# Fitting a nanobody to an HPr phosphocarrier

How can one binder accommodate a histidine, a positively charged arginine and a patch of oily side chains, all close together? That is the problem posed by this largely helical site on an HPr-family phosphocarrier from Desulfovibrionales. All structures and outcomes here are model predictions, and experiments might show different effects on binding.

Target sequence: MGEVQEKVIRVGNSLGLHARPAGKISQEAQRYAASITVHSCDMEADAKSILDLLSLAAPQGTELTLRAQGPDAGDAITGVSKLFEDMFGEDR

Starting nanobody: QVQLVESGGGLVQAGGSLRLSCAASGYIRSIYMMGWFRQAPGKEREGVAAMDGDDGIPLYADSVKGRFTISRDKGKNTVYLQMDSLKPEDTATYYCAADIEDYYGEEGMHWGQGTQVTVSS

Modelled complex:
Amino acid sequence: MGEVQEKVIRVGNSLGLHARPAGKISQEAQRYAASITVHSCDMEADAKSILDLLSLAAPQGTELTLRAQGPDAGDAITGVSKLFEDMFGEDR
Amino acid sequence: QVQLVESGGGLVQAGGSLRLSCAASGYIRSIYMMGWFRQAPGKEREGVAAMDGDDGIPLYADSVKGRFTISRDKGKNTVYLQMDSLKPEDTATYYCAADIEDYYGEEGMHWGQGTQVTVSS
Repeated sequence: MGEVQEKVIRVGNSLGLHARPAGKISQEAQRYAASITVHSCDMEADAKSILDLLSLAAPQGTELTLRAQGPDAGDAITGVSKLFEDMFGEDR
Repeated sequence: QVQLVESGGGLVQAGGSLRLSCAASGYIRSIYMMGWFRQAPGKEREGVAAMDGDDGIPLYADSVKGRFTISRDKGKNTVYLQMDSLKPEDTATYYCAADIEDYYGEEGMHWGQGTQVTVSS
């Protein structure tokens, strides 16, 4: 019964989705029961998997669609998108 | 400029073994993580194994766990992938990747050109 929720997010940090951001995303995503995926054109990644996230090779400026489905999908979208909004804690 | 160069690919029979190597060269300030990814024709690129430079705890895709072993040579910018019990499903181009801060201060994922692994039945 969980509705699919989606949000367009953007890689804002100058270094892109390298290992440190991927680790932060995975750790946050694992807090939720919802399935969480990140979509880039014709690719998708399990947000709970660092290896999946790194396979996207997303540089600064990349638009992604965050998709969550499950009992806490709204919280998952909010939590994960905040990491992107905060640029993963990177100064630039 | 930074280069990642893979070697060790080839044709092998199912059940066989291969060892891939990847050396990073150029003006490298630091390497945070190195790993292996693969892509078969018509499929999405997938992560295989990765290893950070600090604690050395490896990560593996479920599909290769127990069969593949990643290792790094301390003191060198080189990563290895020992692939045992190979299956036809392992056939792919294998890419080395690393999270590198280069000479110009740019940090990010760098990718090699790939080495072909073909597993025949």

Residues are numbered sequentially along each chain, without an antibody numbering scheme. Each mutant is made from, and compared with, the best nanobody so far, called the working design.

## 1. D99I

The nanobody's Asp99, in CDR3, lies against target His18 and Ala19, hydrogen bonding to the histidine and to the alanine's backbone. What does D99I do?

It is predicted to destabilize the complex and is set aside. The model finds no reliable pose, probably because isoleucine's hydrocarbon side chain cannot replace those hydrogen bonds.

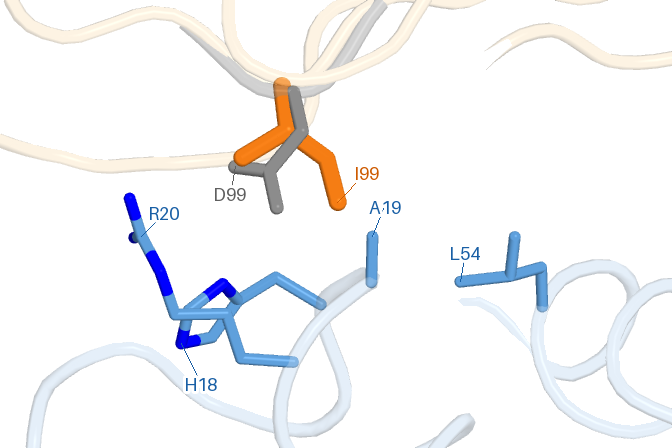
D99I laid onto the earlier pose near target His18, Ala19 and Arg20, with the old side chain gray, the new one orange and target residues blue. Throughout, dashed lines are the polar contacts of just the one model drawn; the discussion ignores those that don't recur across predictions.

## 2. Y32I and L59K

In CDR1, Tyr32 rests on target Ala19 and Arg20, while Leu59 in CDR2 meets target Ile50. How do Y32I and L59K fare together?

The mutant ranks about the same, so the working design stays. Ile32 makes no lasting contact, but Lys59 still meets Ile50. Lysine's long carbon stem may stand in for leucine.

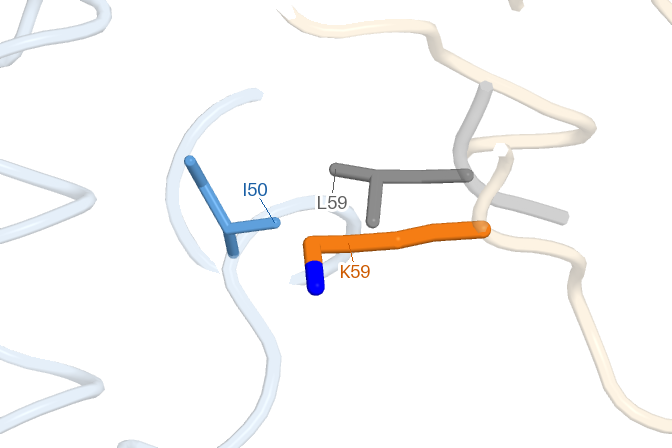
L59K beside target Ile50.

## 3. D99G

What happens when D99G removes the side chain with which Asp99 engages target His18 and Ala19?

By the model, this mutant is less likely to bind, and it is dropped. Its placement is uncertain. Glycine adds no bulk, which suggests that the missing polar group matters more than crowding.

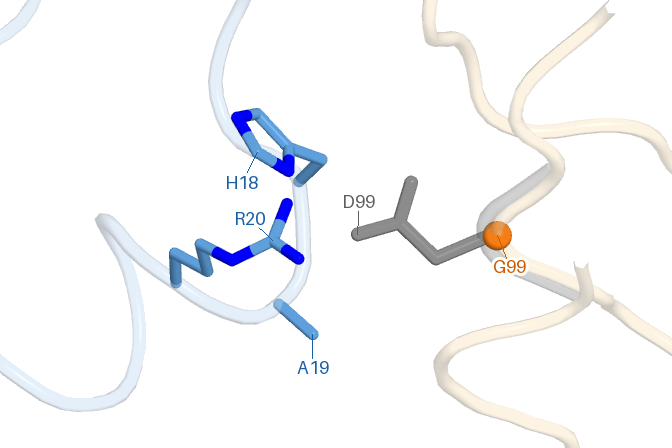
D99G laid onto the earlier pose near target His18, Ala19 and Arg20.

## 4. Y32R

Y32R replaces the ring that lies on target Ala19 and Arg20 with a long, positive side chain. How does the interface respond?

The computed effect is roughly neutral, and the mutation is not kept. Arg32 only grazes Ala19, and the nanobody's Glu107 loses its salt bridge to Arg20. The contacts do not explain why these losses cost so little.

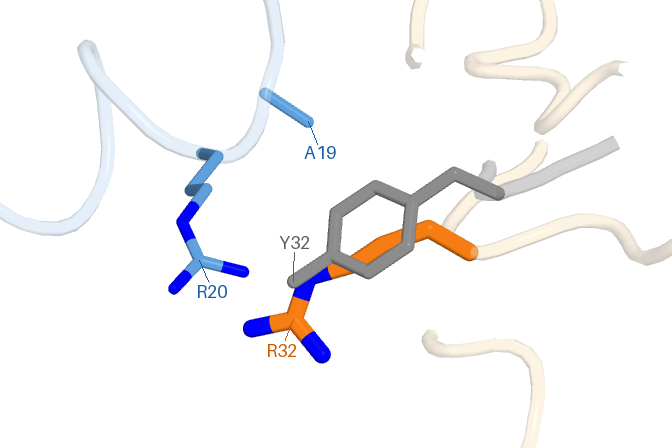
Y32R near target Ala19 and Arg20.

## 5. Y32W

What if Y32W presents a larger ring to target Ala19 and Arg20, the partners of Tyr32?

The ranking hardly moves, so tyrosine stays. Trp32 contacts Arg20 but not Ala19. This position apparently has room for extra aromatic surface without profiting from it.

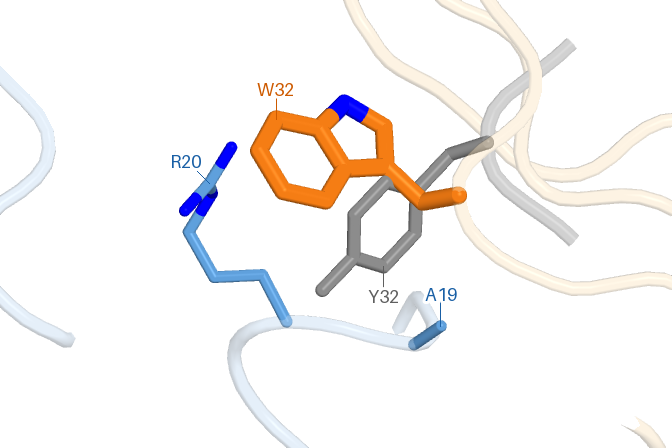
Y32W near target Ala19 and Arg20.

## 6. M109R

Met109, in CDR3, fits against target His18 and Leu54. What follows from M109R, which puts a charge on a similarly flexible chain?

The modelled interface deteriorates sharply, and the mutant is discarded. No dependable pose emerges. Burying a charge beside Leu54 would strip away its water with little compensation, a likely cause.

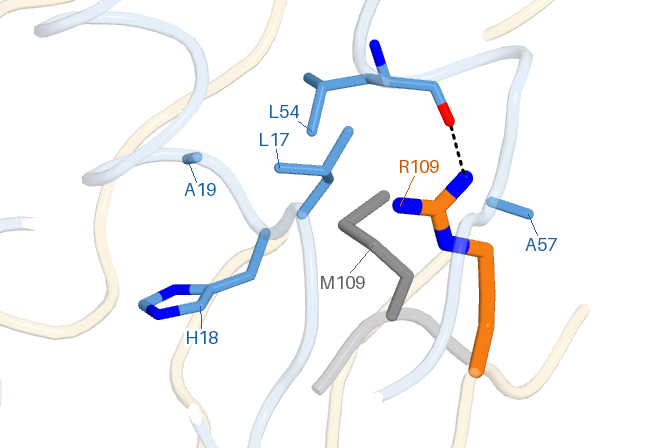
M109R near target His18, Ala19 and Leu54.

## 7. Y32T and D99N

Y32T shortens the residue touching target Ala19 and Arg20, and D99N neutralizes the one bonded to target His18 and Ala19. What is their joint effect?

The pair is computed to be unfavorable and is left behind. The model cannot settle on a pose. An amide may be a poor substitute for the charged carboxylate, although Thr32 could share the blame.

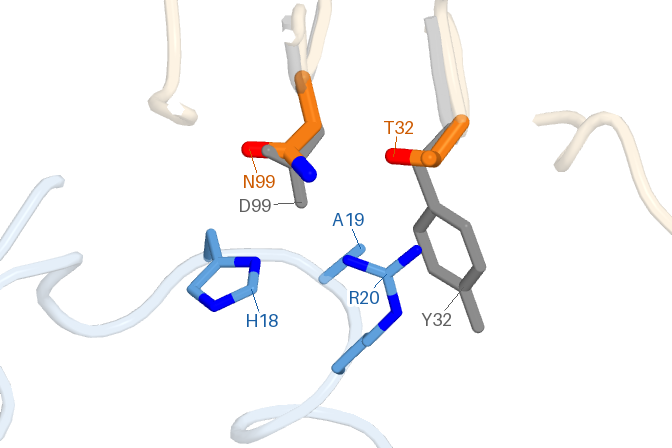
D99N and Y32T laid onto the earlier pose near target His18, Ala19 and Arg20.

## 8. D99E

D99E lengthens the acidic side chain at target His18 and Ala19 by one carbon. How does that change the prediction?

The mutant ranks better and becomes the working design. Glu99 keeps the same contacts and hydrogen bonds. Elsewhere, framework Phe37 gains target Leu51, while Tyr32 leaves target Arg20. The extra reach may let the carboxylate hold its partners while the nanobody settles more comfortably.

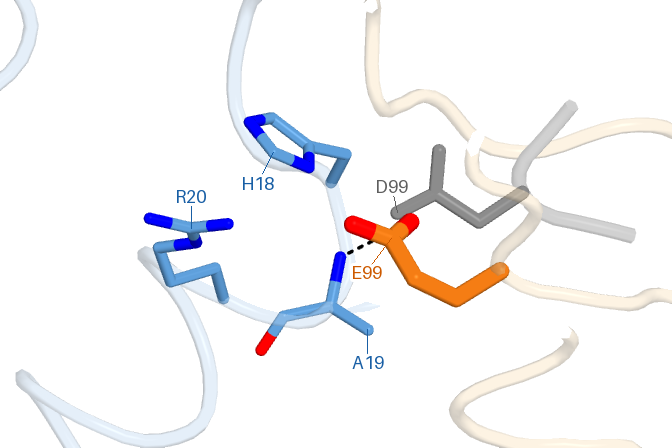
D99E near target His18, Ala19 and Arg20.

## 9. M33F

In the working design, Met33 of CDR1 touches target Ala19 and Leu54. What does the rigid ring of M33F bring?

Predicted stability is essentially unchanged, and methionine stays. Phe33 keeps both contacts and adds target Ile50, but framework Arg45 loses its hydrogen bond to the backbone of target Ser55. Gain and loss may cancel.

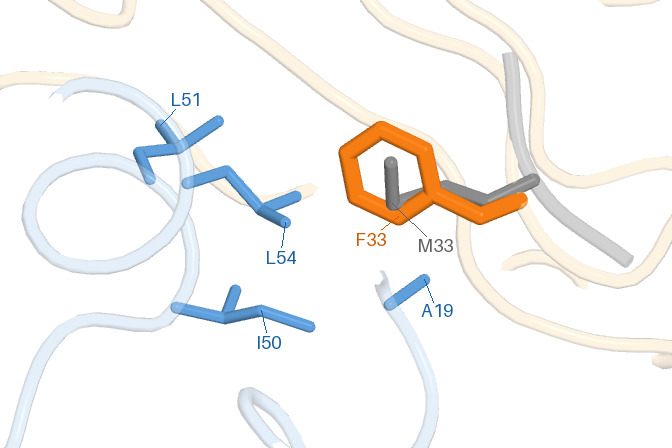
M33F among target Ala19, Ile50, Leu51 and Leu54.

## 10. G108T

Gly108, in CDR3, just brushes target His18. What comes of adding a branched side chain through G108T?

The mutant ranks worse and is not adopted. Thr108 makes only a glancing contact with target Leu15, which explains little. The loop may need a backbone shape that glycine adopts more easily.

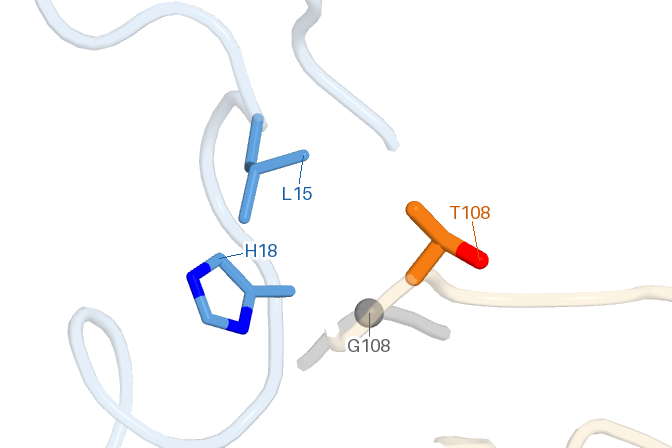
G108T near target Leu15 and His18.

## 11. L59S

Leu59 now makes only light contact with target Leu51. How does the small, polar replacement L59S fare?

It is predicted to destabilize the complex, so leucine remains. The pose becomes unreliable. Since lysine was tolerated in a double mutant, this position may need a side chain long enough to cover nearby nonpolar surface.

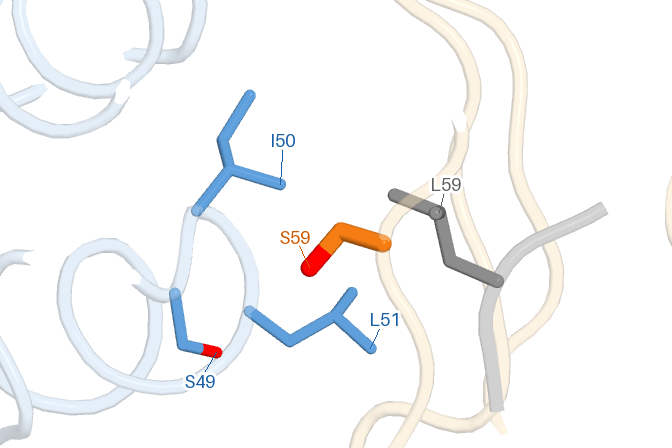
L59S near target Ser49, Ile50 and Leu51.

## 12. E107H

Glu107, in CDR3, forms a salt bridge with target Arg20. What is the effect of E107H?

The model finds the mutant less likely to bind, and it is set aside. It has no well-defined pose. Losing negative charge near Arg20 is a plausible cause, but the bridge vanished at little cost with Y32R, so histidine's shape may also matter.

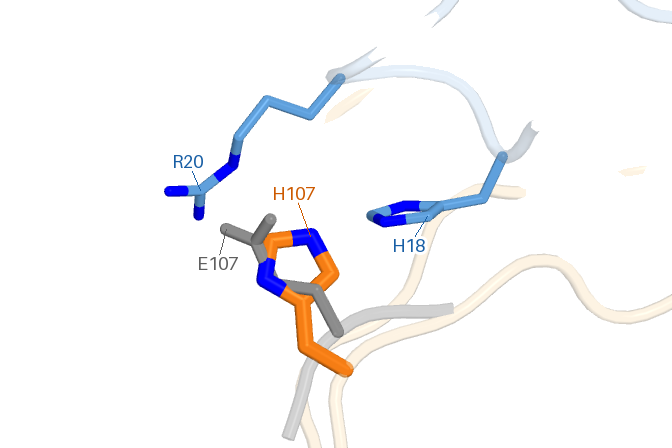
E107H laid onto the earlier pose near target His18 and Arg20.

## 13. D52Y

Asp52, in CDR2, has no persistent contact with the target. What happens when D52Y exchanges it for a large aromatic residue?

The modelled interface improves greatly, making this the working design. Tyr52 lies against target Ala19 and Ile50 and hydrogen bonds to the backbone of target Ala19 and Gly23. The nanobody's Tyr32 gains contact with Ala19 and Arg20, and its Leu59 with Ile50, although Phe37 loses target Leu51 and Met109 loses target Leu54. Tyrosine probably fills space that aspartate could not reach, while removing a charge from beside nonpolar surface.

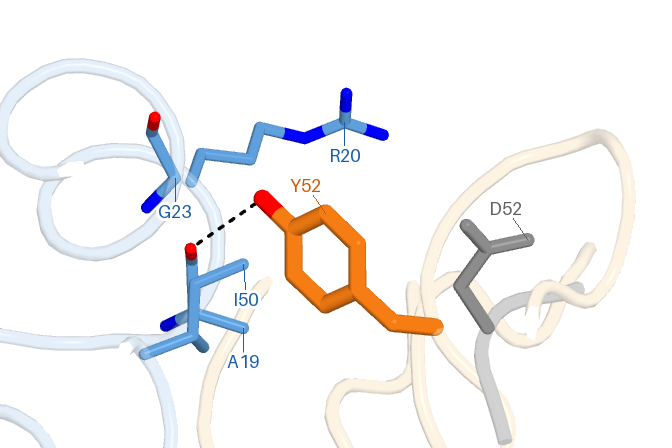
D52Y among target Ala19, Arg20, Gly23 and Ile50.

## 14. M33W and A50P

Met33 contacts target Ala19 and Leu54, and the nanobody's Ala50, in CDR2, skims target Leu51. How do M33W and A50P perform together?

They are computed to be strongly unfavorable, and neither is kept. No trustworthy pose is found. Tryptophan may overfill a space that accepts phenylalanine, or proline may distort the backbone; this mutant cannot separate the two.

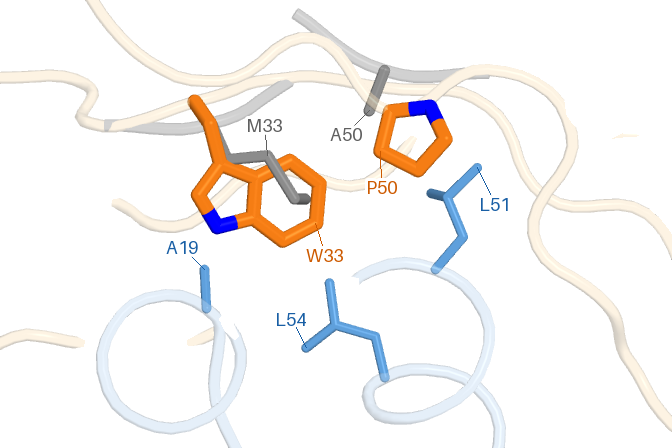
M33W and A50P laid onto the earlier pose near target Ala19, Leu51 and Leu54.

## 15. Y52F and E99D

Y52F removes the hydroxyl from Tyr52, which bonds to the target backbone at Ala19 and Gly23. E99D shortens Glu99, now bonded to target His18 and the backbone of Ala19 and Arg20. What results?

The mutant ranks far worse and is dropped. Phe52 retains only target Ile50, and Asp99 loses the Arg20 bond. The nanobody's Met33, Gly47 and Leu59 also lose contacts, though Glu107 gains His18. Both mutations plausibly contribute, as each gives up hydrogen bonding.

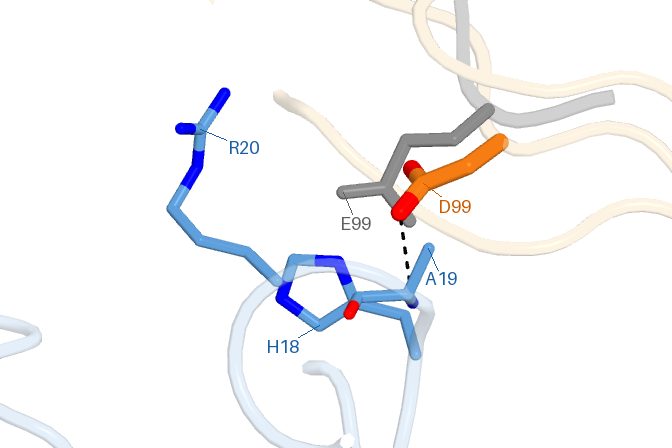
E99D near target His18, Ala19 and Arg20.

## 16. Y32N

Tyr32 again rests on target Ala19 and Arg20. What does the small amide of Y32N do here?

The modelled interface deteriorates, so tyrosine stays. Asn32 scarcely reaches either partner, Met33 loses target Leu54, and Tyr52 loses both backbone hydrogen bonds. Position 32 tolerated larger or more hydrophobic residues earlier, so a short polar one may give its neighbors too little support.

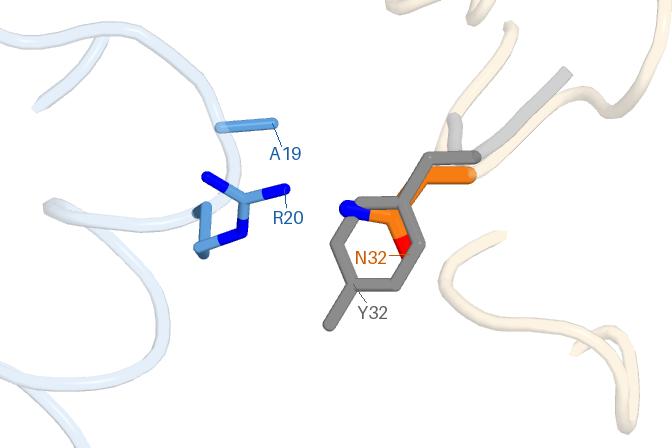
Y32N near target Ala19 and Arg20.

## 17. Y52L and E99D

Y52L puts an aliphatic residue where Tyr52 meets target Ala19, Gly23 and Ile50, while E99D shortens the acid at target His18, Ala19 and Arg20. How does this pairing compare?

By the model it is much less likely to bind, and it is discarded. Leu52 merely grazes Ile50, and Met33 loses target Leu54. Asp99 keeps all of glutamate's hydrogen bonds, which points toward the lost tyrosine, although neither mutation is isolated.

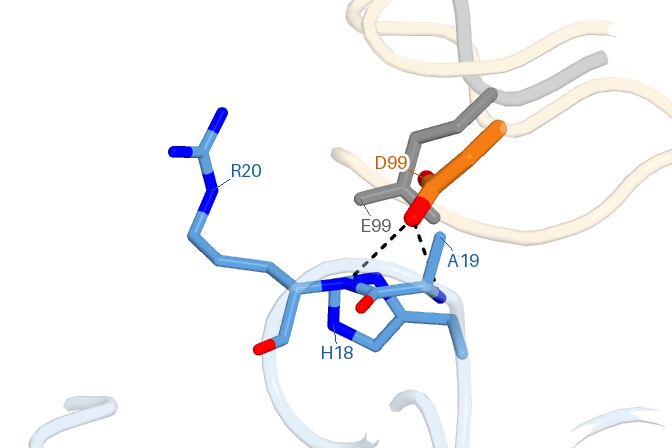
E99D beside target His18, Ala19 and Arg20.

## 18. M33F and M109F

Met33 touches target Ala19 and Leu54, while Met109 now touches only target His18. What happens when M33F and M109F make both aromatic?

The pair is predicted to stabilize the complex and enters the working design. Phe33 adds target Leu51, Phe109 adds Leu54, and Phe37 reaches target Ser55. The two new rings probably cover the leucine patch more fully. Tyr52 loses its Ala19 contact and both backbone hydrogen bonds, so these appear dispensable here. M33F alone was neutral in an earlier design, but that does not establish which ring earns the credit.

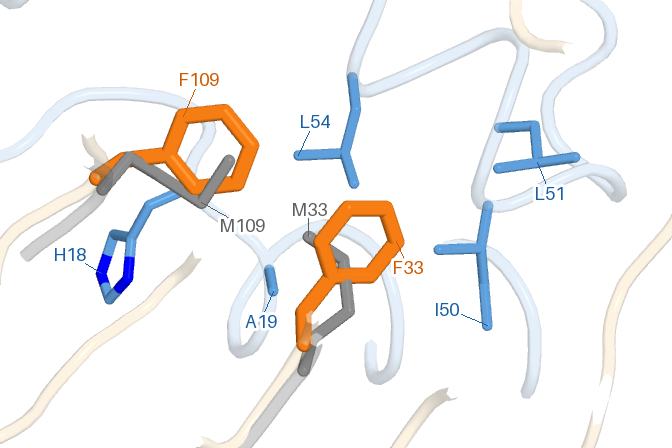
M33F and M109F among target His18, Ala19, Ile50, Leu51 and Leu54.

## 19. F109T

Phe109 spans target His18 and Leu54. What is the effect of the smaller, more polar F109T?

The mutant ranks far worse, and phenylalanine stays. Thr109 hardly touches His18 and misses Leu54. Arg45 loses its bond to target Ser55, and Glu99 loses its backbone hydrogen bond and salt bridge with target Arg20. A large nonpolar residue here seems to brace both sides of the interface.

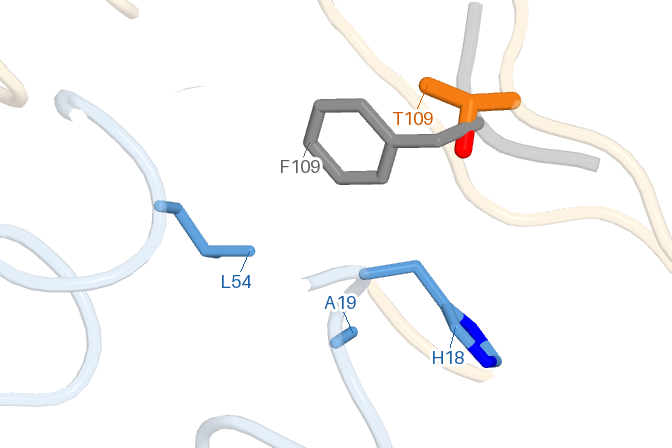
F109T near target His18, Ala19 and Leu54.

## What this target wants

The best design comes from mutant 18 and carries M33F, D52Y, D99E and M109F. It ranks far better than the start, with a confidently predicted interface.

Final nanobody: QVQLVESGGGLVQAGGSLRLSCAASGYIRSIYFMGWFRQAPGKEREGVAAMYGDDGIPLYADSVKGRFTISRDKGKNTVYLQMDSLKPEDTATYYCAAEIEDYYGEEGFHWGQGTQVTVSS

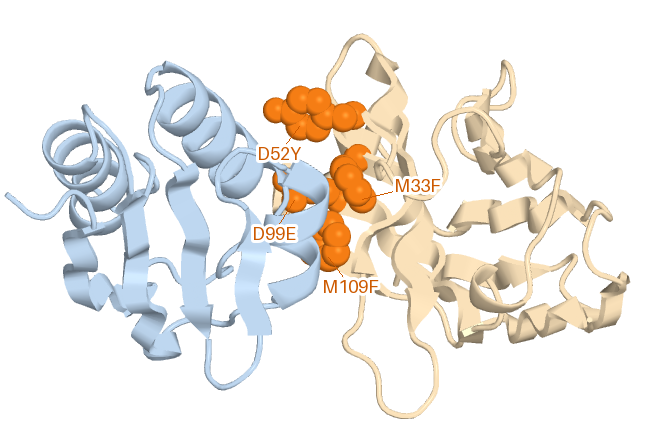
The whole final complex, with the target pale blue, the nanobody pale orange and side chains that differ from the start as orange spheres.

At the polar part of the site, the predictions favor acids. Glutamate at nanobody position 99 engages target His18, the Ala19 and Arg20 backbone, and the Arg20 charge. Glu107 supplies another salt bridge to Arg20.

Over the oily part, they favor large uncharged side chains. The nanobody's Phe33, Phe37 and Phe109 converge on target Leu54, while Tyr52 and Leu59 cover target Ile50. Position 32 is more permissive, with tyrosine serving well against target Ala19 and Arg20. In the framework, Arg45 bonds to the backbone of target Ser55, and Glu44 touches target Met43.

The predictions argue against losing the acid at nanobody positions 99 or 107, placing arginine or threonine at 109, and using short polar residues at 32 or 59. They also disfavor threonine at 108, M33W combined with A50P, and replacing Tyr52 while shortening Glu99.